Q: The target is glycine cleavage system H protein: MADLHYPADLRYTKEHEWIRVEGNVGTVGITAFAQDQLGDVVFVEVPAVGAEVVQGKQFGTVESVKTVSDLFSPVSGKVVEVNKALEDHPELVNQDPYGQGWMIKVELKDPAELDALMDSAAYQAFLKEAGH

The starting antibody Fv, with heavy (HC) and light (LC) chains each numbered sequentially, is: VH: QVQLVQSGAEVKKPGSSVKVSCKASGGSISNYRFSWVRQAPGQGLEWMGGILPLLGTTNYAQKFQGRVTITADESTSTAYMELSSLRSEDTAVYYCARAPKNARWADMDVWGKGTTVTVSS VL: QSVLTQPPSVSAAPGQKVTISCSGSSSNIGKLDVSWYQQLPGTAPKLLIYDNNKRPSGIPDRFSGSKSGTSATLGITGLQTGDEADYYCGTLDIKLKKPAVFGGGTKLTVL

Co-folded model of the target and the binder:
């Protein structure tokens, strides 16, 4: 088990996505735990700007050398930005999951949905209960 | 038991467009990736692009970017490929194929019978 | 020219074994799983092998796949005249950012 980092300013899902909220826009990616489990990321599929996403529903996929995994949205809203760097540099998901490895930005439809998400301490407890 | 039923053969003039359909008989298409693969006479297989209908996301091979549009209609369980600005080099059999949504694109487990498109003046 | 290289043709007698190679690189076969397709004359391709060595339902066990380094191999034992077809390998290529790329194909003749 590597010493993995889980920033305190984020909210987390049970499917290992994170969201950082700034004003009415949330930036979404996958956690250090998720990228560690996936191994080398080789392909990322996210919806186009203007698409609608729904809390707890699939918004994308990530393909690694090991597997293809679904990505689930932490919140509902409209996609306002996508990280086009991942088209050429999907490895940023491994190298900098909370920074350059971000995937989509969503204009929040309902900020109250954040209350269903875990903070960093709760997420780390969740990982420990699952034997990680 | 799943079948992909493609639209019939087409003869087209250079500069026109063709739209090929691919109807899945097995119900909802949201659990699958749909690809379009063409084969010119006497040639190998060439992946053109695909769609993941659940997300509405498309991927196009660079060679076809700007000329190909791939869409899907969940209500009719049908995927479409439209190729514009046709040339004689586009004469080929056009196959649709699917993979499970959680599989790699190259794991195409069901194929349509193909649609022959002939481009001639 | 495909980034996946296959011999243009192979042949063998009924009942014998044949192998078909697919040579790639570290940007495809070296890191990613390989699929194989059979295309009988005048028909659509059919998935024969996925994940390097797994068979879909209905594919007999005389078809096998393996991968070593940057190369993959399709093996066919107990050759039948009905095996006469074109065979294609397929995978993802990271450098070309192609989620599906095919080899050039190998024509199998059963003599």
């Amino acid at each position: 088990m590597a010493d993995l980092h889980y920033p305190a300013d984020l909210r987390y899902t049970k499917e290992h996505e994170w969201i950082r909220v700034e004003g009415n826009v949330g930036t979404v990616g996958i956690t250090a735990f998720a990228q560690d489990q996936l191994g080398d990321v080789v392909f990322v599929e996210v919806p186009a700007v203007g698409a609608e996403v729904v809390q707890g529903k699939q918004f994308g996929t990530v393909e690694s050398v090991k597997t293809v995994s679904d990505l689930f949205s932490p919140v509902s809203g409209k996609v306002v930005e996508v990280n086009k760097a991942l088209e050429d540099h999907p490895e940023l998901v491994n190298q900098d999951p909370y920074g350059q490895g971000w995937m989509i930005k969503v204009e929040l439809k309902d900020p109250a949905e954040l209350d269903a998400l875990m903070d960093s301490a709760a997420y780390q407890a969740f990982l420990k209960e699952a034997g990680h | 038991q799943v079948q992909l039923v493609q639209s019939g053969a087409e003869v087209k003039k250079p500069g026109s467009s063709v739209k090929v359909s691919c109807k899945a008989s097995g119900g909802s298409i949201s659990n699958y990736r749909f690809s379009w693969v063409r084969q010119a006479p006497g040639q190998g297989l060439e992946w053109m692009g695909g769609i993941l209908p659940l997300l509405g996301t498309t991927n196009y091979a660079q060679k076809f970017q700007g000329r190909v549009t791939i869409t899907a209609d969940e209500s009719t369980s049908t995927a479409y490929m439209e190729l514009s600005s046709l040339r004689s080099e586009d004469t080929a059999v056009y196959y649709c194929a699917r993979a499970p949504k959680n599989a790699r694109w190259a794991d195409m487990d069901v194929w349509g019978k193909g649609t022959t498109v002939t481009v001639s003046s | 020219q495909s980034v996946l290289t296959q011999p243009p043709s192979v042949s063998a007698a009924p009942g014998q074994k044949v192998t078909i190679s697919c040579s790639g690189s570290s940007s495809n076969i070296g890191k990613l799983d390989v699929s194989w397709y059979q295309q009988l004359p005048g028909t659509a391709p059919k998935l024969l092998i996925y994940d390097n060595n797994k068979r879909p339902s209905g594919i007999p066990d005389r078809f096998s796949g393996s991968k070593s380094g940057t190369s993959a191999t399709l093996g066919i034992t107990g050759l039948q005249t009905g095996d006469e077809a074109d065979y294609y390998c397929g995978t993802l290529d990271i450098k070309l950012k192609k989620p599906a790329v095919f080899g050039g194909g190998t024509k199998l003749t059963v003599l």

A: All structures and outcomes here are computed predictions about the binding interface, not measurements.

Q: What does LC K98Q do?

A: It is predicted to boost binding, so this variant becomes the working design. The mutation removes a positive charge from CDR-L3, but neither lysine nor glutamine makes steady contact with the target, leaving the gain unexplained.

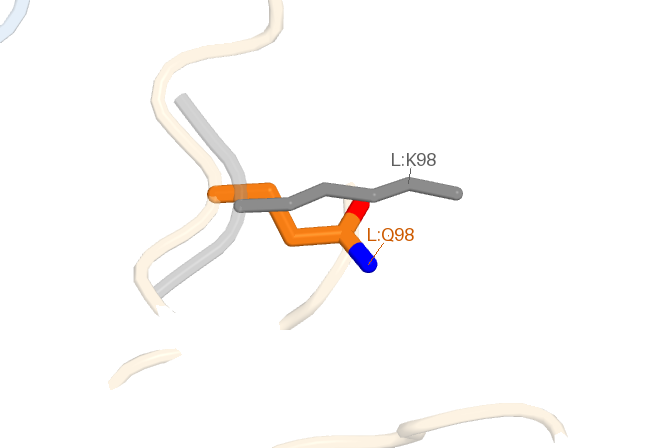
LC K98Q, with the old side chain gray and the new one orange; target residues are blue in close-ups, but none is near enough to appear here. The close-ups each come from a single predicted structure, whose polar contacts are dashed; the discussion ignores those that don't recur across predictions.

Q: How do HC N59G and HC R104K fare together?

A: They are predicted to diminish binding sharply. In CDR-H2, N59 packs against target F43 and hydrogen-bonds to target E45, and glycine does neither. In CDR-H3, R104 forms a salt bridge with target E63 and hydrogen-bonds to the backbone of target S64 and V65. Lysine keeps the charge but only grazes target E63 and V68, perhaps because it lacks arginine's broad array of hydrogen-bond donors. Packing by HC W105, LC L92 and LC P99 is also lost. The blame cannot be divided between the mutations, and both are dropped.

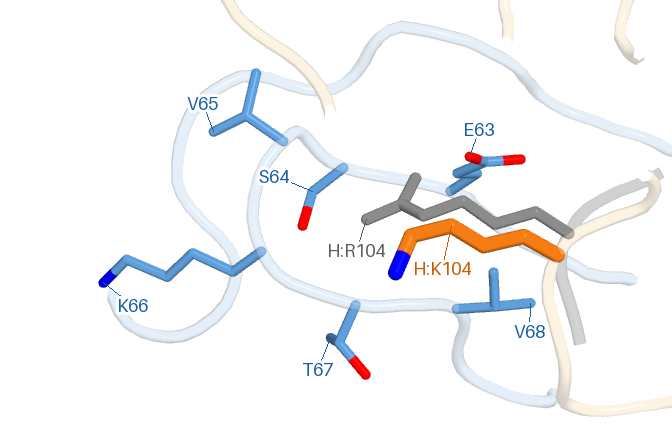
HC R104K beside target E63 through V68.

Q: What about HC A103S?

A: Predicted binding is essentially unchanged, and the working design keeps alanine. Either side chain at this CDR-H3 position just brushes target V68, so the added hydroxyl seems to find no partner.

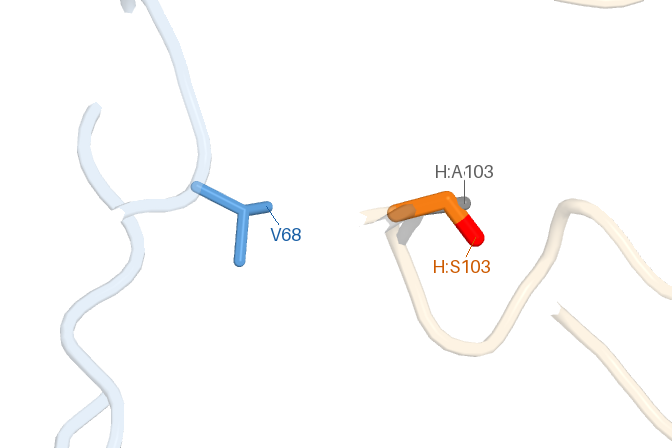
HC A103S near target V68.

Q: And HC R33G, in CDR-H1?

A: This mutation is predicted to diminish binding greatly and is set aside. Arginine forms a salt bridge with target E45, whereas glycine has no lasting contact, and the antibody settles into a different pose. That suggests the charge pair helps fix its orientation.

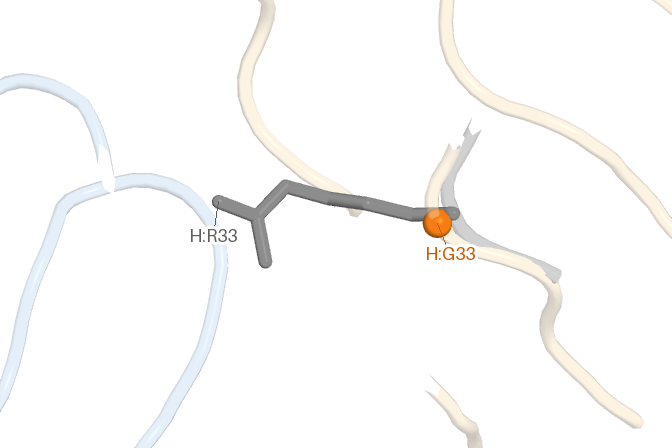
HC R33G, with the old binder laid onto the new pose and no target residue close enough to draw.

Q: What happens with HC R104M?

A: The prediction is for heavily diminished binding, so arginine stays. Methionine is long and flexible, but it can neither pair with the charge of target E63 nor donate hydrogen bonds to the backbone of target S64 and V65. The variant cannot be placed reliably on the target, which suggests length alone is insufficient.

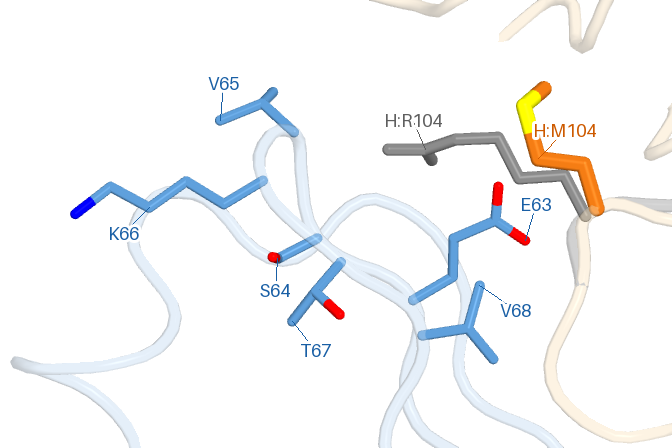
HC R104M alongside target E63 through V68.

Q: What comes of combining HC W105Y with LC L32I?

A: The pair is predicted to boost binding, and both join the working design. In CDR-H3, W105 hydrogen-bonds to and packs against target E45, while tyrosine hardly reaches it; HC T57 gains a hydrogen bond to that glutamate instead. In CDR-L1, leucine only skims target V42, S64 and V65, while isoleucine rests against V65. A closer nonpolar fit and the new hydrogen bond may both help, but neither mutation can be credited alone.

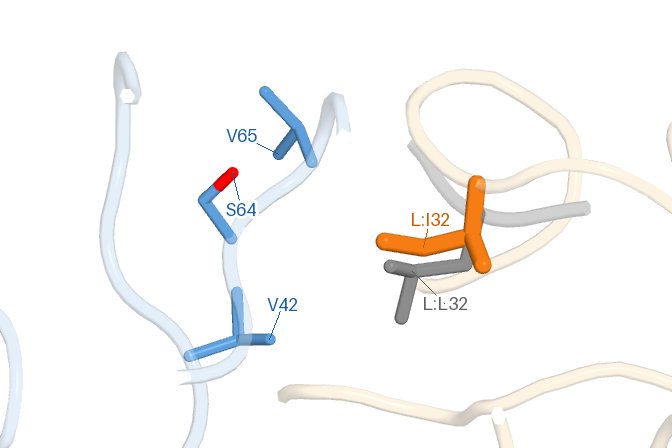
LC L32I with target V42, S64 and V65.

Q: How about HC L52F with HC L55F, both in CDR-H2?

A: Together they are predicted to diminish binding, and both leucines stay. L52 lightly touches target E45 and T61, and its replacement packs against T61. At HC position 55, the ring keeps contact with target F59 and G60 but trades E45 for Q58. Target E45 also loses its hydrogen bond from HC T57 and gains one from HC Y105. The rings may disturb the fit around E45, though their separate effects are unknown.

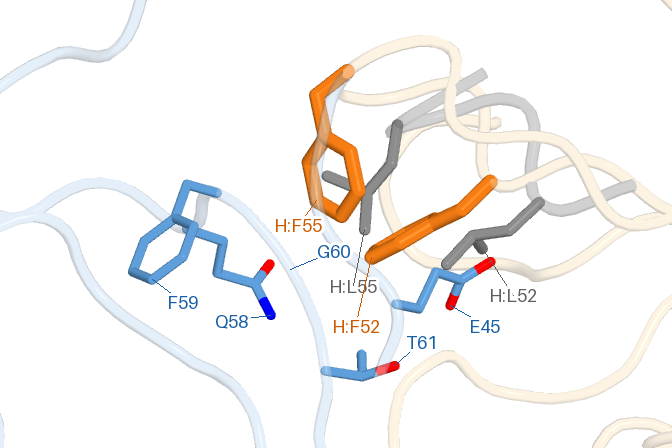
HC L52F and HC L55F with target E45, Q58, F59, G60 and T61.

Q: What does HC R104G give?

A: Greatly diminished binding is predicted, so it is not kept. The salt bridge and packing with target E63 disappear, along with the hydrogen bonds to the target backbone, leaving only glancing contact with target E63 and V68. Taken with the methionine variant, this points to a need for arginine's charged, hydrogen-bonding tip.

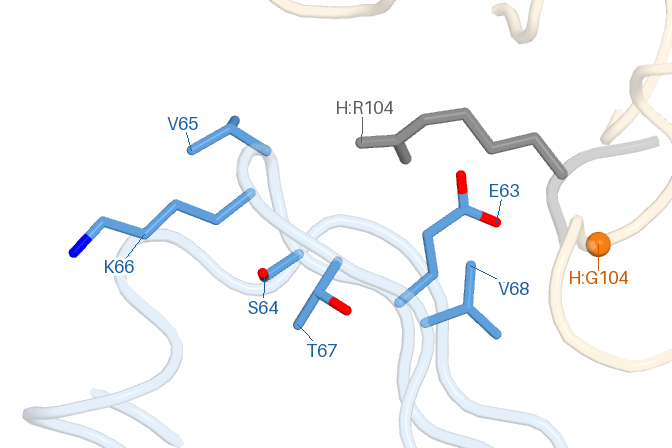
HC R104G next to target E63 through V68.

Q: What if HC R33I is paired with LC I94T?

A: That variant is predicted to diminish binding severely and is discarded. Isoleucine cannot reproduce the salt bridge from HC R33 to target E45, and threonine is smaller and more polar than the CDR-L3 isoleucine that lies against target V42. No dependable pose emerges. Losing the arginine could be enough, given HC R33G, but the LC mutation may contribute.

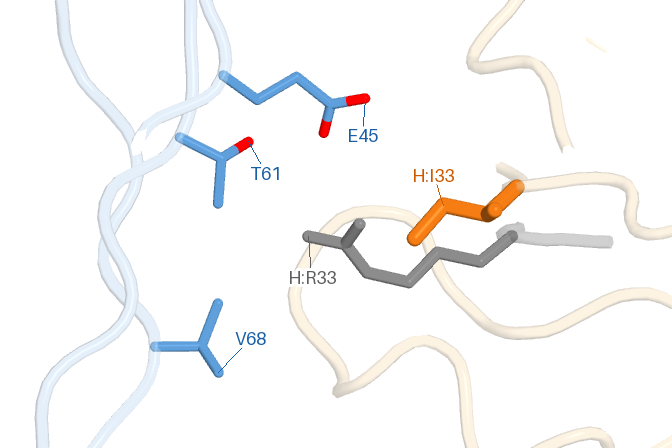
HC R33I with target E45, T61 and V68.

Q: What is the effect of LC P99D?

A: It is predicted to boost binding and is carried into the working design. Like proline, the aspartate in CDR-L3 packs against target F43. However, it brings a negative charge close to target E63, and HC N59 loses its hydrogen bond to target E45. Both would normally be unfavorable, so the contacts do not account for the gain.

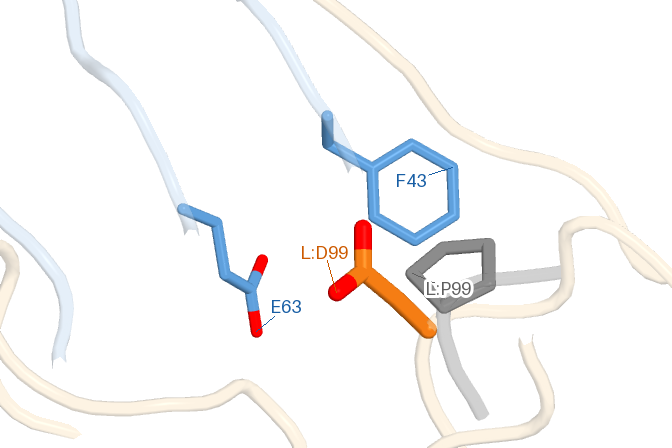
LC P99D beside target F43 and E63.

Q: And HC L52Y?

A: Tyrosine here is predicted to diminish binding, so leucine remains. Where leucine barely meets target E45 and T61, tyrosine packs against and hydrogen-bonds to target Q58. HC R33 also gains a hydrogen bond to target T61, and HC L55 packs against target Q58. But HC K101 loses its bonds to target Q58 and D70, and HC R104 loses its salt bridge to target E63. The new contacts apparently displace more valuable ones.

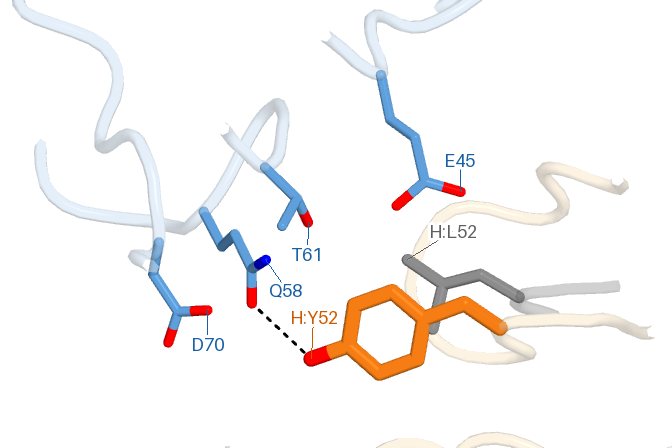
HC L52Y with target E45, Q58, T61 and D70.

Q: How does HC K101I fare?

A: It is predicted to diminish binding by a wide margin and is left out. This CDR-H3 lysine hydrogen-bonds to target Q58 and forms a salt bridge with target D70. Nonpolar isoleucine can do neither, and the variant's position on the target becomes uncertain, consistent with lysine acting as an anchor.

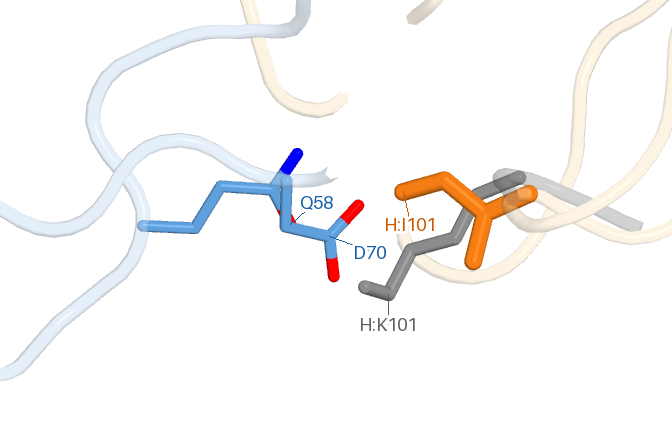
HC K101I with target Q58 and D70, the variant laid onto the earlier design's pose.

Q: What about HC L55M?

A: The swap is predicted to diminish binding, and the working design is unchanged. Leucine sits against target E45, F59 and G60. Methionine keeps the latter two and reaches target V46 and P47, but leaves E45. Leucine's compact, branched shape may suit this surface better than a flexible chain that touches more residues.

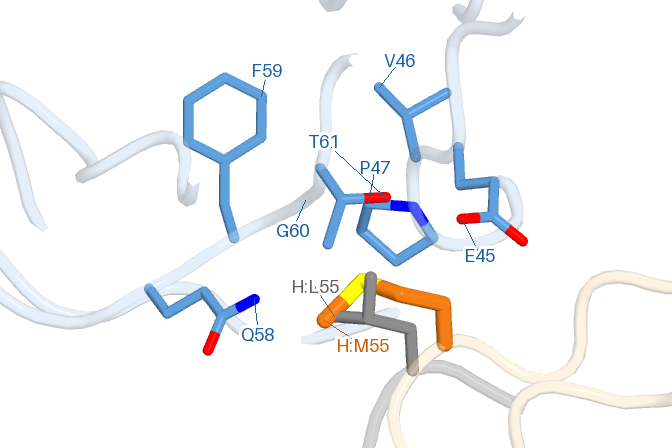
HC L55M with target E45 to P47 and Q58 to T61.

Q: What does LC I94L do?

A: Binding is predicted to diminish, so isoleucine stays. Both isomers pack against target V42, but with leucine, LC K31 loses its packing on target V65, and LC L92 loses its packing on target V42 and E63. Moving the side chain's branch point may unsettle these neighbors.

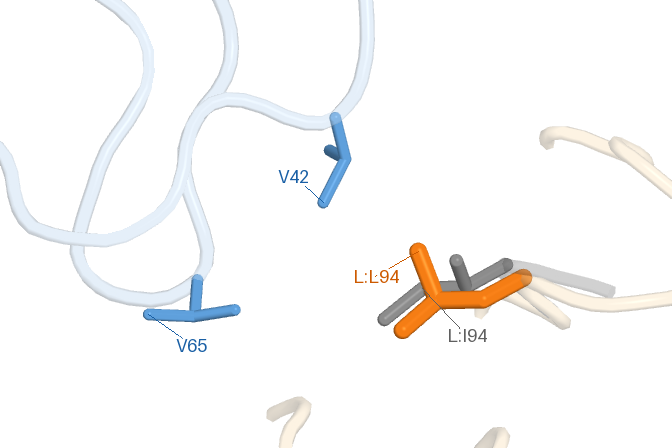
LC I94L near target V42 and V65.

Q: Which design comes out best overall?

A: The one carrying HC W105Y, LC L32I, LC K98Q and LC P99D. It has a confidently modelled interface and is predicted to bind far better than the start.

Its sequence is: VH: QVQLVQSGAEVKKPGSSVKVSCKASGGSISNYRFSWVRQAPGQGLEWMGGILPLLGTTNYAQKFQGRVTITADESTSTAYMELSSLRSEDTAVYYCARAPKNARYADMDVWGKGTTVTVSS VL: QSVLTQPPSVSAAPGQKVTISCSGSSSNIGKIDVSWYQQLPGTAPKLLIYDNNKRPSGIPDRFSGSKSGTSATLGITGLQTGDEADYYCGTLDIKLKQDAVFGGGTKLTVL

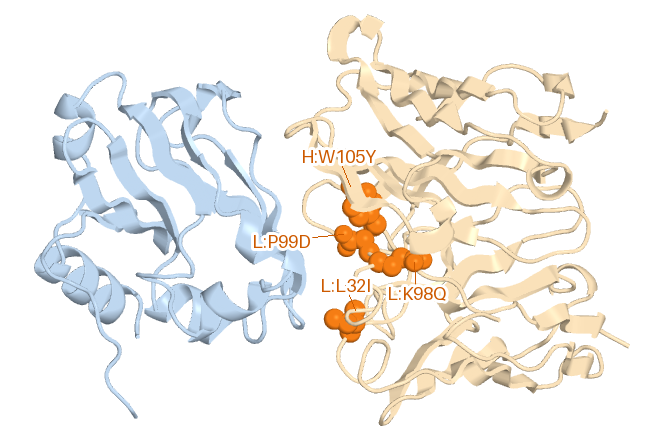
The final complex, with the target pale blue, the binder pale orange and the side chains that differ from the start as orange spheres.

Q: What does this target want from a binder?

A: The predictions favor positive side chains facing its acidic residues: HC R33 for target E45, HC K101 for target D70 and Q58, and HC R104 for target E63 and the adjacent backbone. Every variant replacing one of these is predicted to bind far worse. LC K97 adds a salt bridge to target D88, and HC T57 a hydrogen bond to target E45, though neither position is varied.

Around those anchors, the predictions favor branched nonpolar side chains: HC L55 against target E45, F59 and G60, LC I94 against target V42, and LC I32 against target V65, with LC L92 covering target V42 and F43. LC Q98 and D99 are favored too, for reasons the contacts leave open.

The predictions argue against removing the anchoring charges, putting aromatic rings at HC position 52, or assuming that similar side chains are interchangeable at HC 55 and LC 94. Extra contacts appear to be a poor trade when they cost existing salt bridges.